# Reading a minibinder interface on a DUF5678 domain

The surface covered by this binder combined helices carrying leucine, isoleucine and methionine with a strand whose backbone was open to hydrogen bonding. It belonged to a DUF5678 domain-containing protein from a candidate division TA06 bacterium.

Target sequence: MAKPTTTKIPGALLDELTAASIDDPKWLAENYSALVRRYPDQFVAVFNKKVVGSHRDISELMRLVDRRLPRVSKLVSTEYLTSKKATVIL

Starting binder, 76 residues: NLYDKLLALKGIIKIGDKWFDVNLIEPPKSENDNLYKFRVKIFEKHQKLARPEFIIEAVDADEAAKIALEKYRALQ

The predicted pose of the binder on its target:
Amino acid sequence: MAKPTTTKIPGALLDELTAASIDDPKWLAENYSALVRRYPDQFVAVFNKKVVGSHRDISELMRLVDRRLPRVSKLVSTEYLTSKKATVIL
Amino acid sequence: NLYDKLLALKGIIKIGDKWFDVNLIEPPKSENDNLYKFRVKIFEKHQKLARPEFIIEAVDADEAAKIALEKYRALQ
């Protein structure tokens, strides 16, 4: 298996970004019911297995996330939390 | 840089009035294939009961979001 060409990458940063890319979507799915109880009818953003923001409006949530996590805001995992069935797989 | 490379495979992408949460599910099956499999969630400002979600094959997260948008519009 050939290793891709890389630039120097700090190990701690690489570990954190890798964890967020792999672990946070799983964490969010596994904790959906508990999160609905705390943040009903809201969007939530998760990074490093922590809720970093919630808001009823996705655009406002992303503004909050951009403010709190300016360097990694686009790597958060997001979901809409509803007490009703909301997900349709097409 | 590393952030830009990760955003090719995971990210929050805004197209028009919609937001796309794109996550990698599977890398290409062989080195001659450049298609990744993504899960794409589509969010709107006025979220209702149903949240559109698609499994999309694409070369990167931006393409996955655009394809998901096209599929979503076709259902309207």

All structures and binding effects here were computed, and none was measured. Each design was built from the best so far, called the baseline, and compared with it. Residues belong to the binder unless marked as the target's.

## The target's strand and the neighboring helices

The first design was D21->E + K41->R. D21 had hydrogen-bonded to the backbone and side chain of target T78, while K41 bonded to that backbone and formed a salt bridge with target E79. Predicted binding moved sharply downward. E21 kept its bonds, but R41 retained only the salt bridge. Two bulkier side chains may have fitted poorly along this strand.

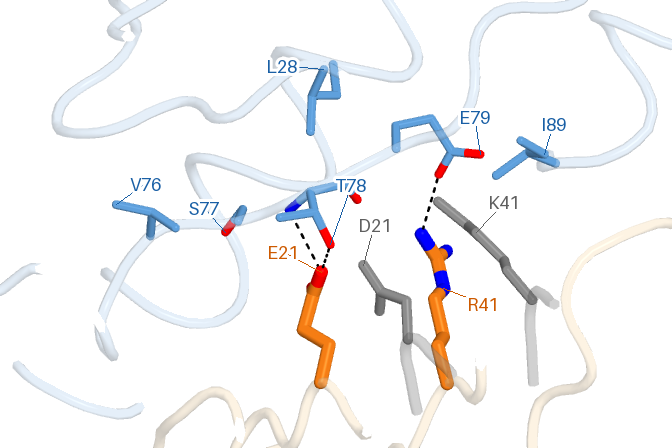
D21->E + K41->R near target T78 and E79, with old side chains gray, new ones orange and target residues blue. Only one of the repeated predictions is pictured each time, with dashes for its possible hydrogen bonds; a bond that most other predictions lack is treated as absent in the text.

I25->L changed a second-strand residue with no steady target contact. Modelled binding was stronger, and this became the baseline. L25 only grazed target I22, but I12 gained contact with target V76, L24 with target L17, and P27 with target I22. The benefit was probably indirect, through the seating of nearby residues.

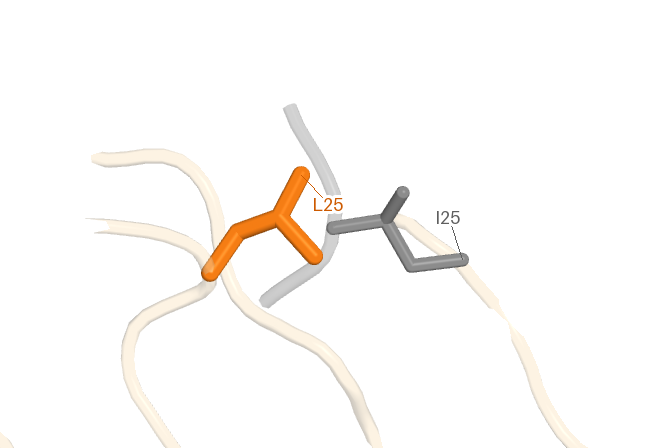
I25->L, with no target residue close enough to draw.

In K10->L + E26->L, the lysine had lain against target A20, S21 and L75 and bonded to the backbone of target V76; E26 had brushed target I22. The prediction was a probable impairment. The pose shifted, L10 touched only target S21, and L26 had no steady partner. Leucine likely lacked the reach and polar tip useful at position 10, though the changes were not separated.

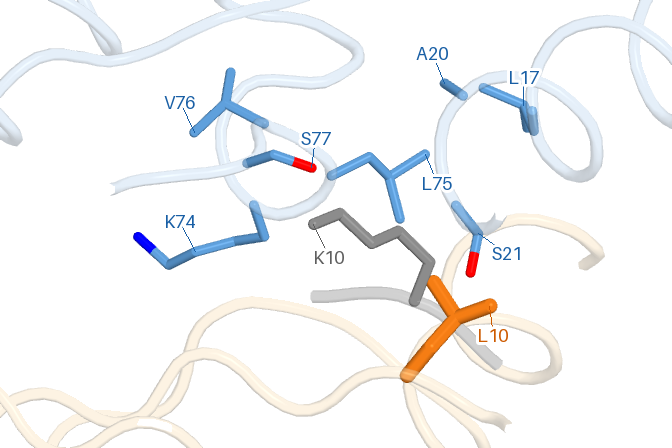
K10->L among target A20, S21, L75 and V76.

H46->K altered a loop residue without a steady partner on the target. The variant was predicted to bind neither more nor less strongly. K46 found no partner either, which plausibly explained the tolerance.

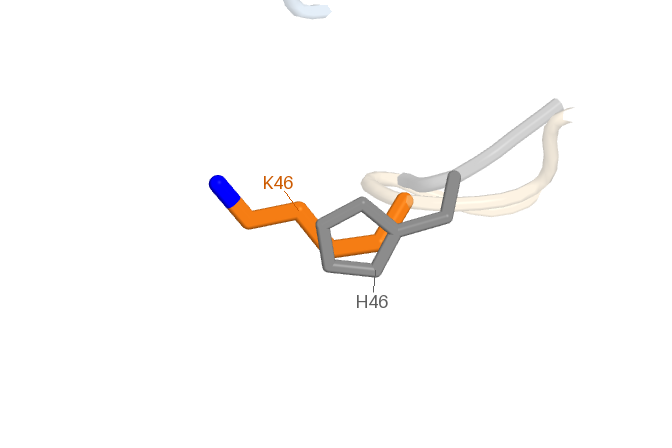
H46->K, with no target residue within drawing range.

L24->D + K29->E replaced a leucine that touched target L17 and bonded through its backbone to target S21, and a lysine that skimmed target I9. Computed affinity was conserved. Neither new residue held a contact, and the pose shifted. Those contacts seemed dispensable, or were offset by new ones, L2 with target L14 and I55 with target I89.

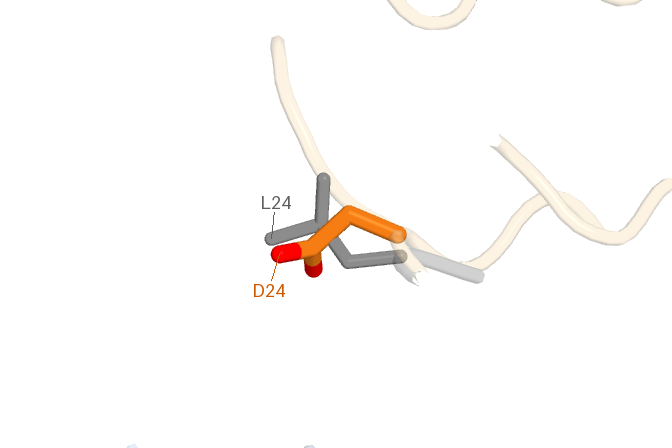
L24->D, with the old binder laid onto the new pose.

## The binder's sheet

Next came G11->A + I12->N + N34->K. G11 had grazed target K74, and N34 had no steady contact. I12 had rested against target M62, K74 and V76, pairing backbones with K74. Modelled binding moved neither up nor down. N12 kept the pairing and added hydrogen bonds to target T78 and the backbone of target K74 and V76, perhaps compensating for the lost hydrophobic surface.

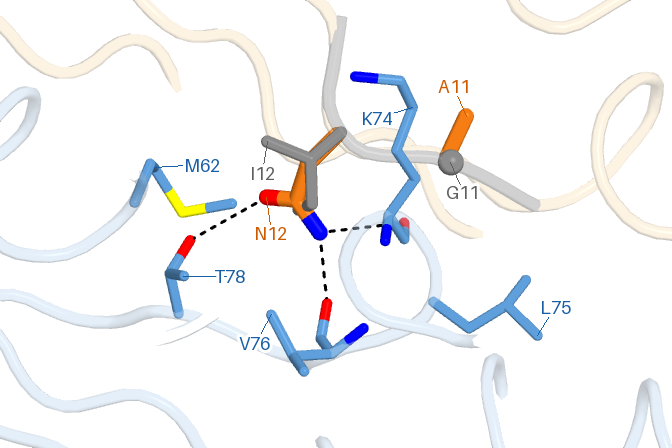
I12->N and G11->A beside target M62, K74, V76 and T78.

W19->T + S30->E + K41->N removed a ring that covered target I58, S59 and M62 and bonded to S59. It also replaced S30, lightly touching target T6, T7 and I9, and the lysine holding target T78 and E79. Predicted binding was weaker. In a shifted pose, T19 reached only target I58, E30 had no steady contact, and N41 scarcely met target E79. Lost ring coverage and the missing salt bridge were both plausible causes.

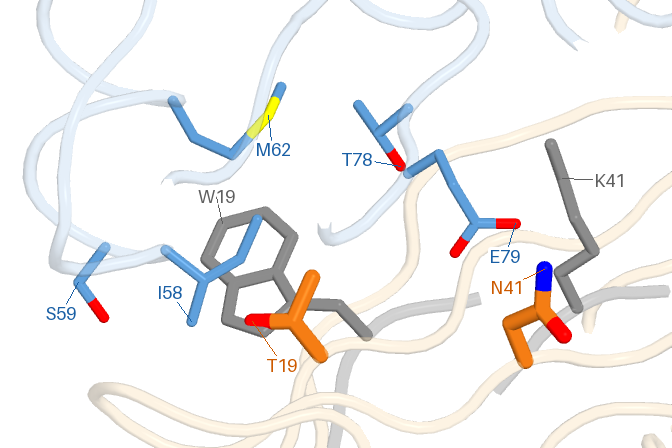
W19->T and K41->N with target I58, S59, M62, T78 and E79.

F38->Y added a hydroxyl to a third-strand residue that made no steady target contact. The model indicated a large impairment. Y38 made none either, while K5 and L6 lost target L13, and L6 lost target E16. The contacts did not explain so large an effect; the hydroxyl may have disturbed the binder's own packing.

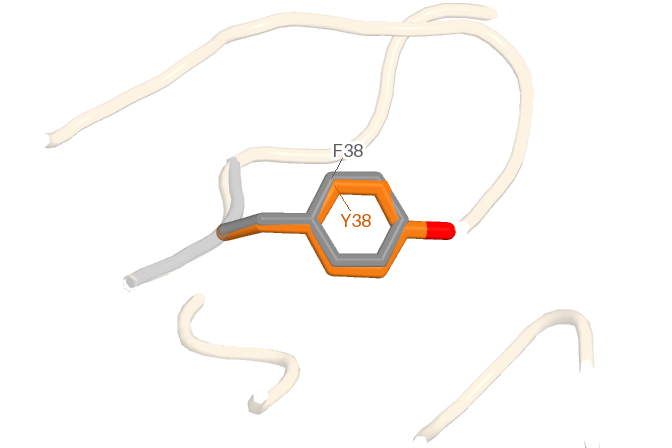
F38->Y, with the old binder laid onto the new pose.

I12->F + D21->N + N23->T changed the residue paired with target K74, the aspartate bonded to target T78, and an asparagine against target S21 and P25. This variant was predicted to be by far the weaker binder. The pose shifted and F12 lost the backbone pairing, although N21 still bonded to target T78 and T23 still touched target P25. The ring may have been too large for the strands to meet.

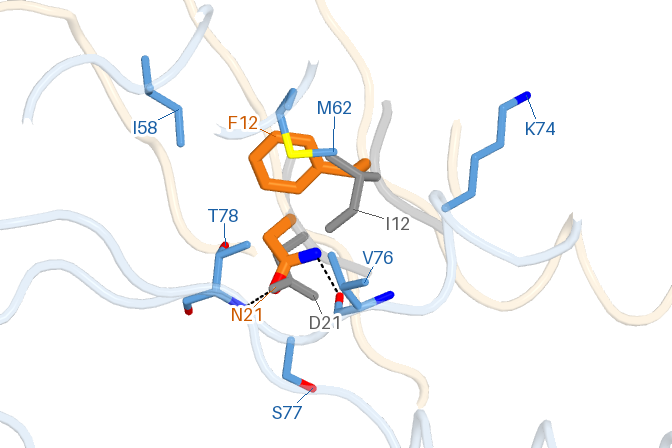
I12->F and D21->N near target I58, M62, K74, V76 and T78.

I12->L + Q47->A paired a new shape beside target M62 with removal of a loop glutamine resting on target F43 and Y80. Expected affinity was severely compromised. L12 preserved the isoleucine's contacts and added target T78, whereas A47 lost its partners. That suggested a cost at position 47, though contacts also disappeared at K10, W19 and N23.

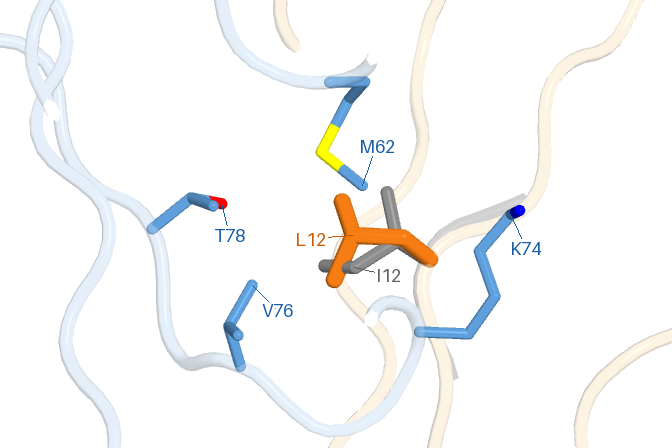
I12->L among target M62, K74, V76 and T78.

## The target's first helix and strand edge

K5->M + K41->R changed lysines touching target L13 and target T78 and E79, respectively. Computed binding fell steeply. M5 kept target L13 and added target I9, while R41 again held the salt bridge without the backbone bond. The recurrence cast suspicion on arginine without isolating it.

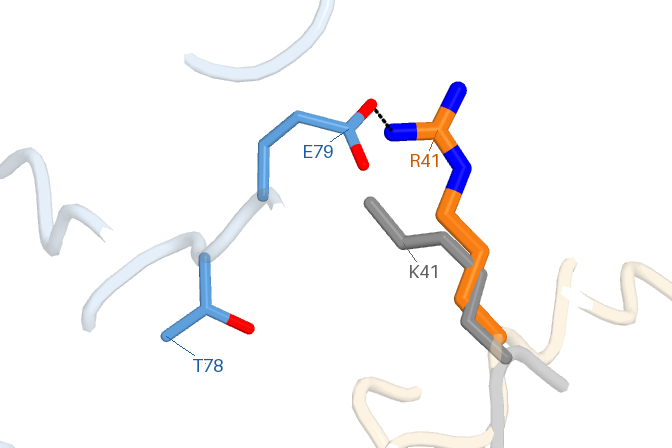
K41->R beside target T78 and E79.

I12->N alone replaced the hydrophobic side chain against target M62, K74 and V76. Predicted binding was about the same. N12 bonded to the backbone of target K74 and V76, while the backbone pairing, one D21 bond and the K41 bond to target T78 disappeared. This looked like an even trade, and showed that losing the K41 bond need not be costly by itself.

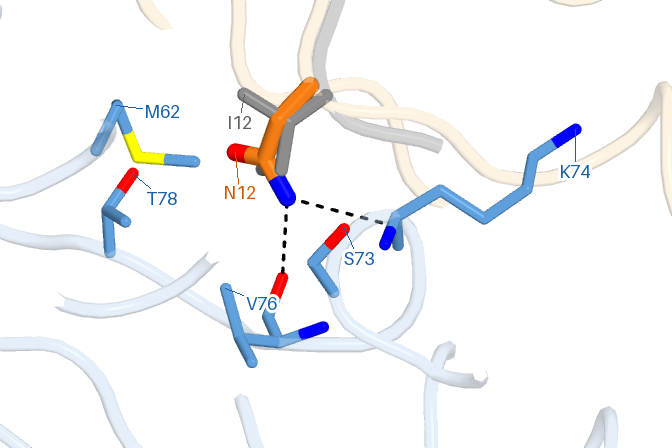
I12->N with target M62, K74, V76 and T78.

L9->W + K41->R enlarged both a helix residue against target L17 and the lysine at target T78 and E79. The computed result was a probable impairment. The pose shifted, W9 had no steady contact, and R41 kept only target E79. Tryptophan may have been too bulky between the helices, but arginine remained a suspect too.

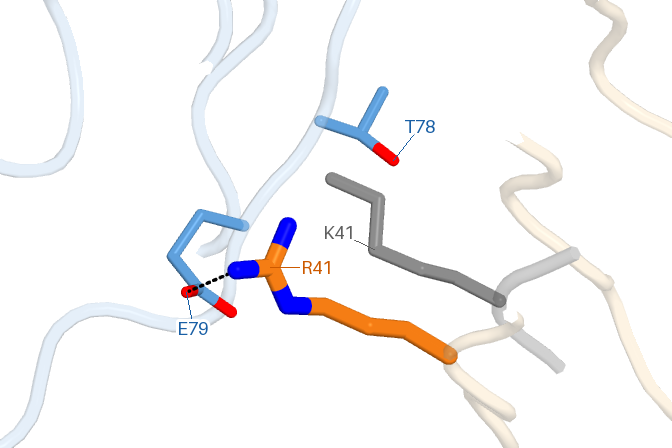
K41->R next to target T78 and E79.

## The rim and the patch around target M62

L7->D + K45->M + R51->M changed residues touching, in turn, target K74 and L75, target D57, and target E79, the last through a salt bridge. The variant was modelled as much the weaker binder. D7 kept only target K74, and both methionines made only glancing contacts. Removing two positive charges near acidic residues while adding a negative one may have hurt, but no single cause was established.

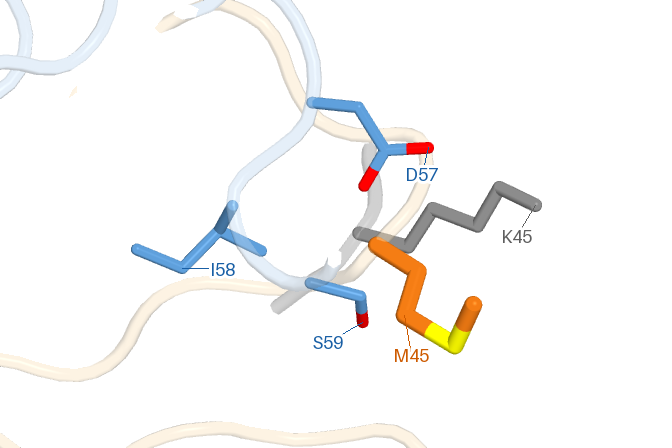
K45->M near target D57, I58 and S59.

G11->A + I12->N + R51->E changed the two residues at target K74 and reversed the charge facing target E79. Predicted affinity was improved, and all three were carried into the new baseline. N12 bonded to target K74, V76 and T78, and E51 had no steady contact. K10 gained a bond to target S77, and K45 a backbone bond to target I58. Since the first two changes had been neutral alongside N34->K, E51 may have helped by letting the loop resettle, though it was never tested alone.

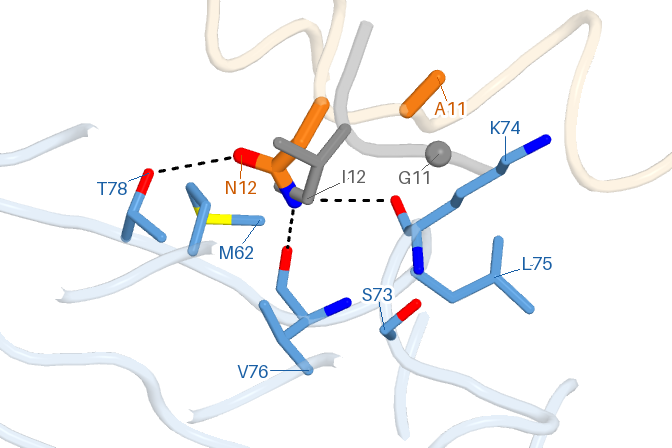
I12->N and G11->A near target M62, K74, V76 and T78.

L7->N + W19->F replaced the leucine against target K74 and L75 and the tryptophan that touched target I58 and M62 and bonded to target S59. Modelled binding moved upward, and the pair joined the baseline. N7 kept target K74, F19 covered target I58, S59 and M62 without a hydrogen bond, and N23 gained a bond to the backbone of target S21. A smaller ring may have suited this largely hydrophobic patch, though the credit could not be divided.

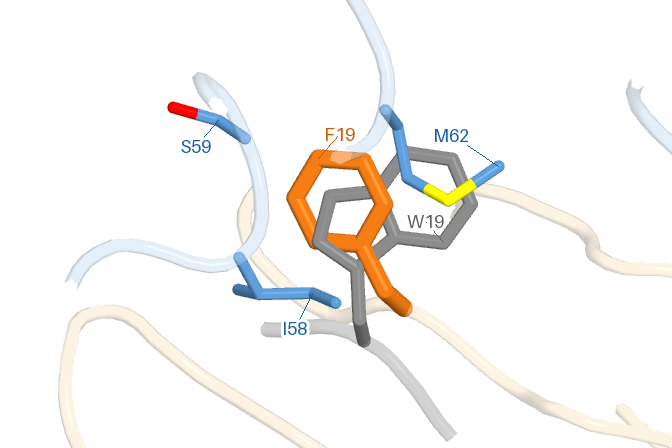
W19->F against target I58, S59 and M62.

N12->E + N23->D replaced asparagines that bonded to the target's backbone, N12 at target K74 and V76 and N23 at target S21. Predicted binding was far weaker. No reliable pose emerged, so the new contacts were unknown. Carboxylates cannot donate hydrogen bonds to backbone carbonyls as amides can, which offered a possible explanation.

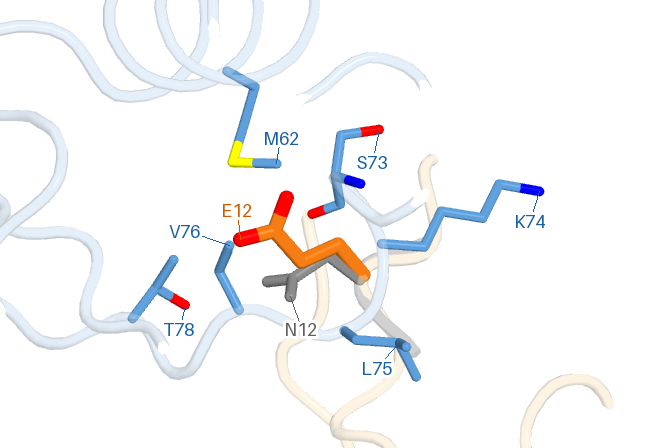
N12->E near target K74, V76 and T78, with the variant laid onto the earlier design's pose.

## What the target asked of a binder

The best design carried L7->N + G11->A + I12->N + W19->F + I25->L + R51->E. It was predicted to bind far better than the start, with a confidently modelled interface.

Its sequence: NLYDKLNALKANIKIGDKFFDVNLLEPPKSENDNLYKFRVKIFEKHQKLAEPEFIIEAVDADEAAKIALEKYRALQ

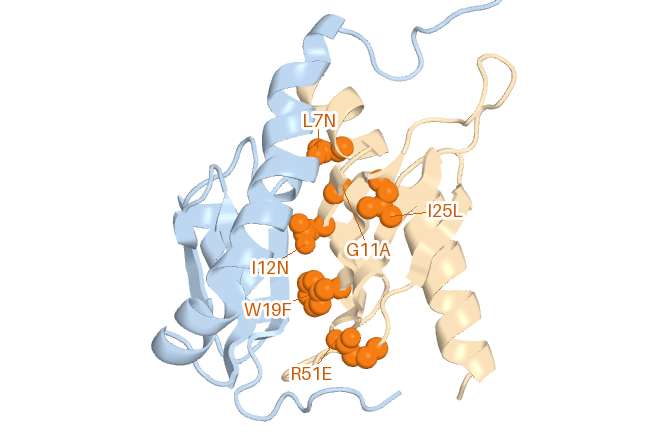
The whole final complex, target pale blue and binder pale orange, with side chains that differ from the start as orange spheres.

Along the target's K74 to E79 stretch, the predictions favored hydrogen-bonding partners: lysine at 10, asparagine at 12 (where isoleucine did as well in a direct comparison), aspartate at 21 and lysine at 41. They favored an aromatic ring at 19 over target I58 and M62, and leucine at 25. The best design also retained L6 and L9 against the target's first helix, F43 against target F43 and I58, and an amide at 23 beside target S21.

The clearest change to avoid was tyrosine at 38, predicted to be harmful on its own. Arginine at 41, phenylalanine at 12, tryptophan at 9, threonine at 19, alanine at 47 and acids at 12 and 23 appeared only in combinations with weaker predicted binding, so the case against each was less certain.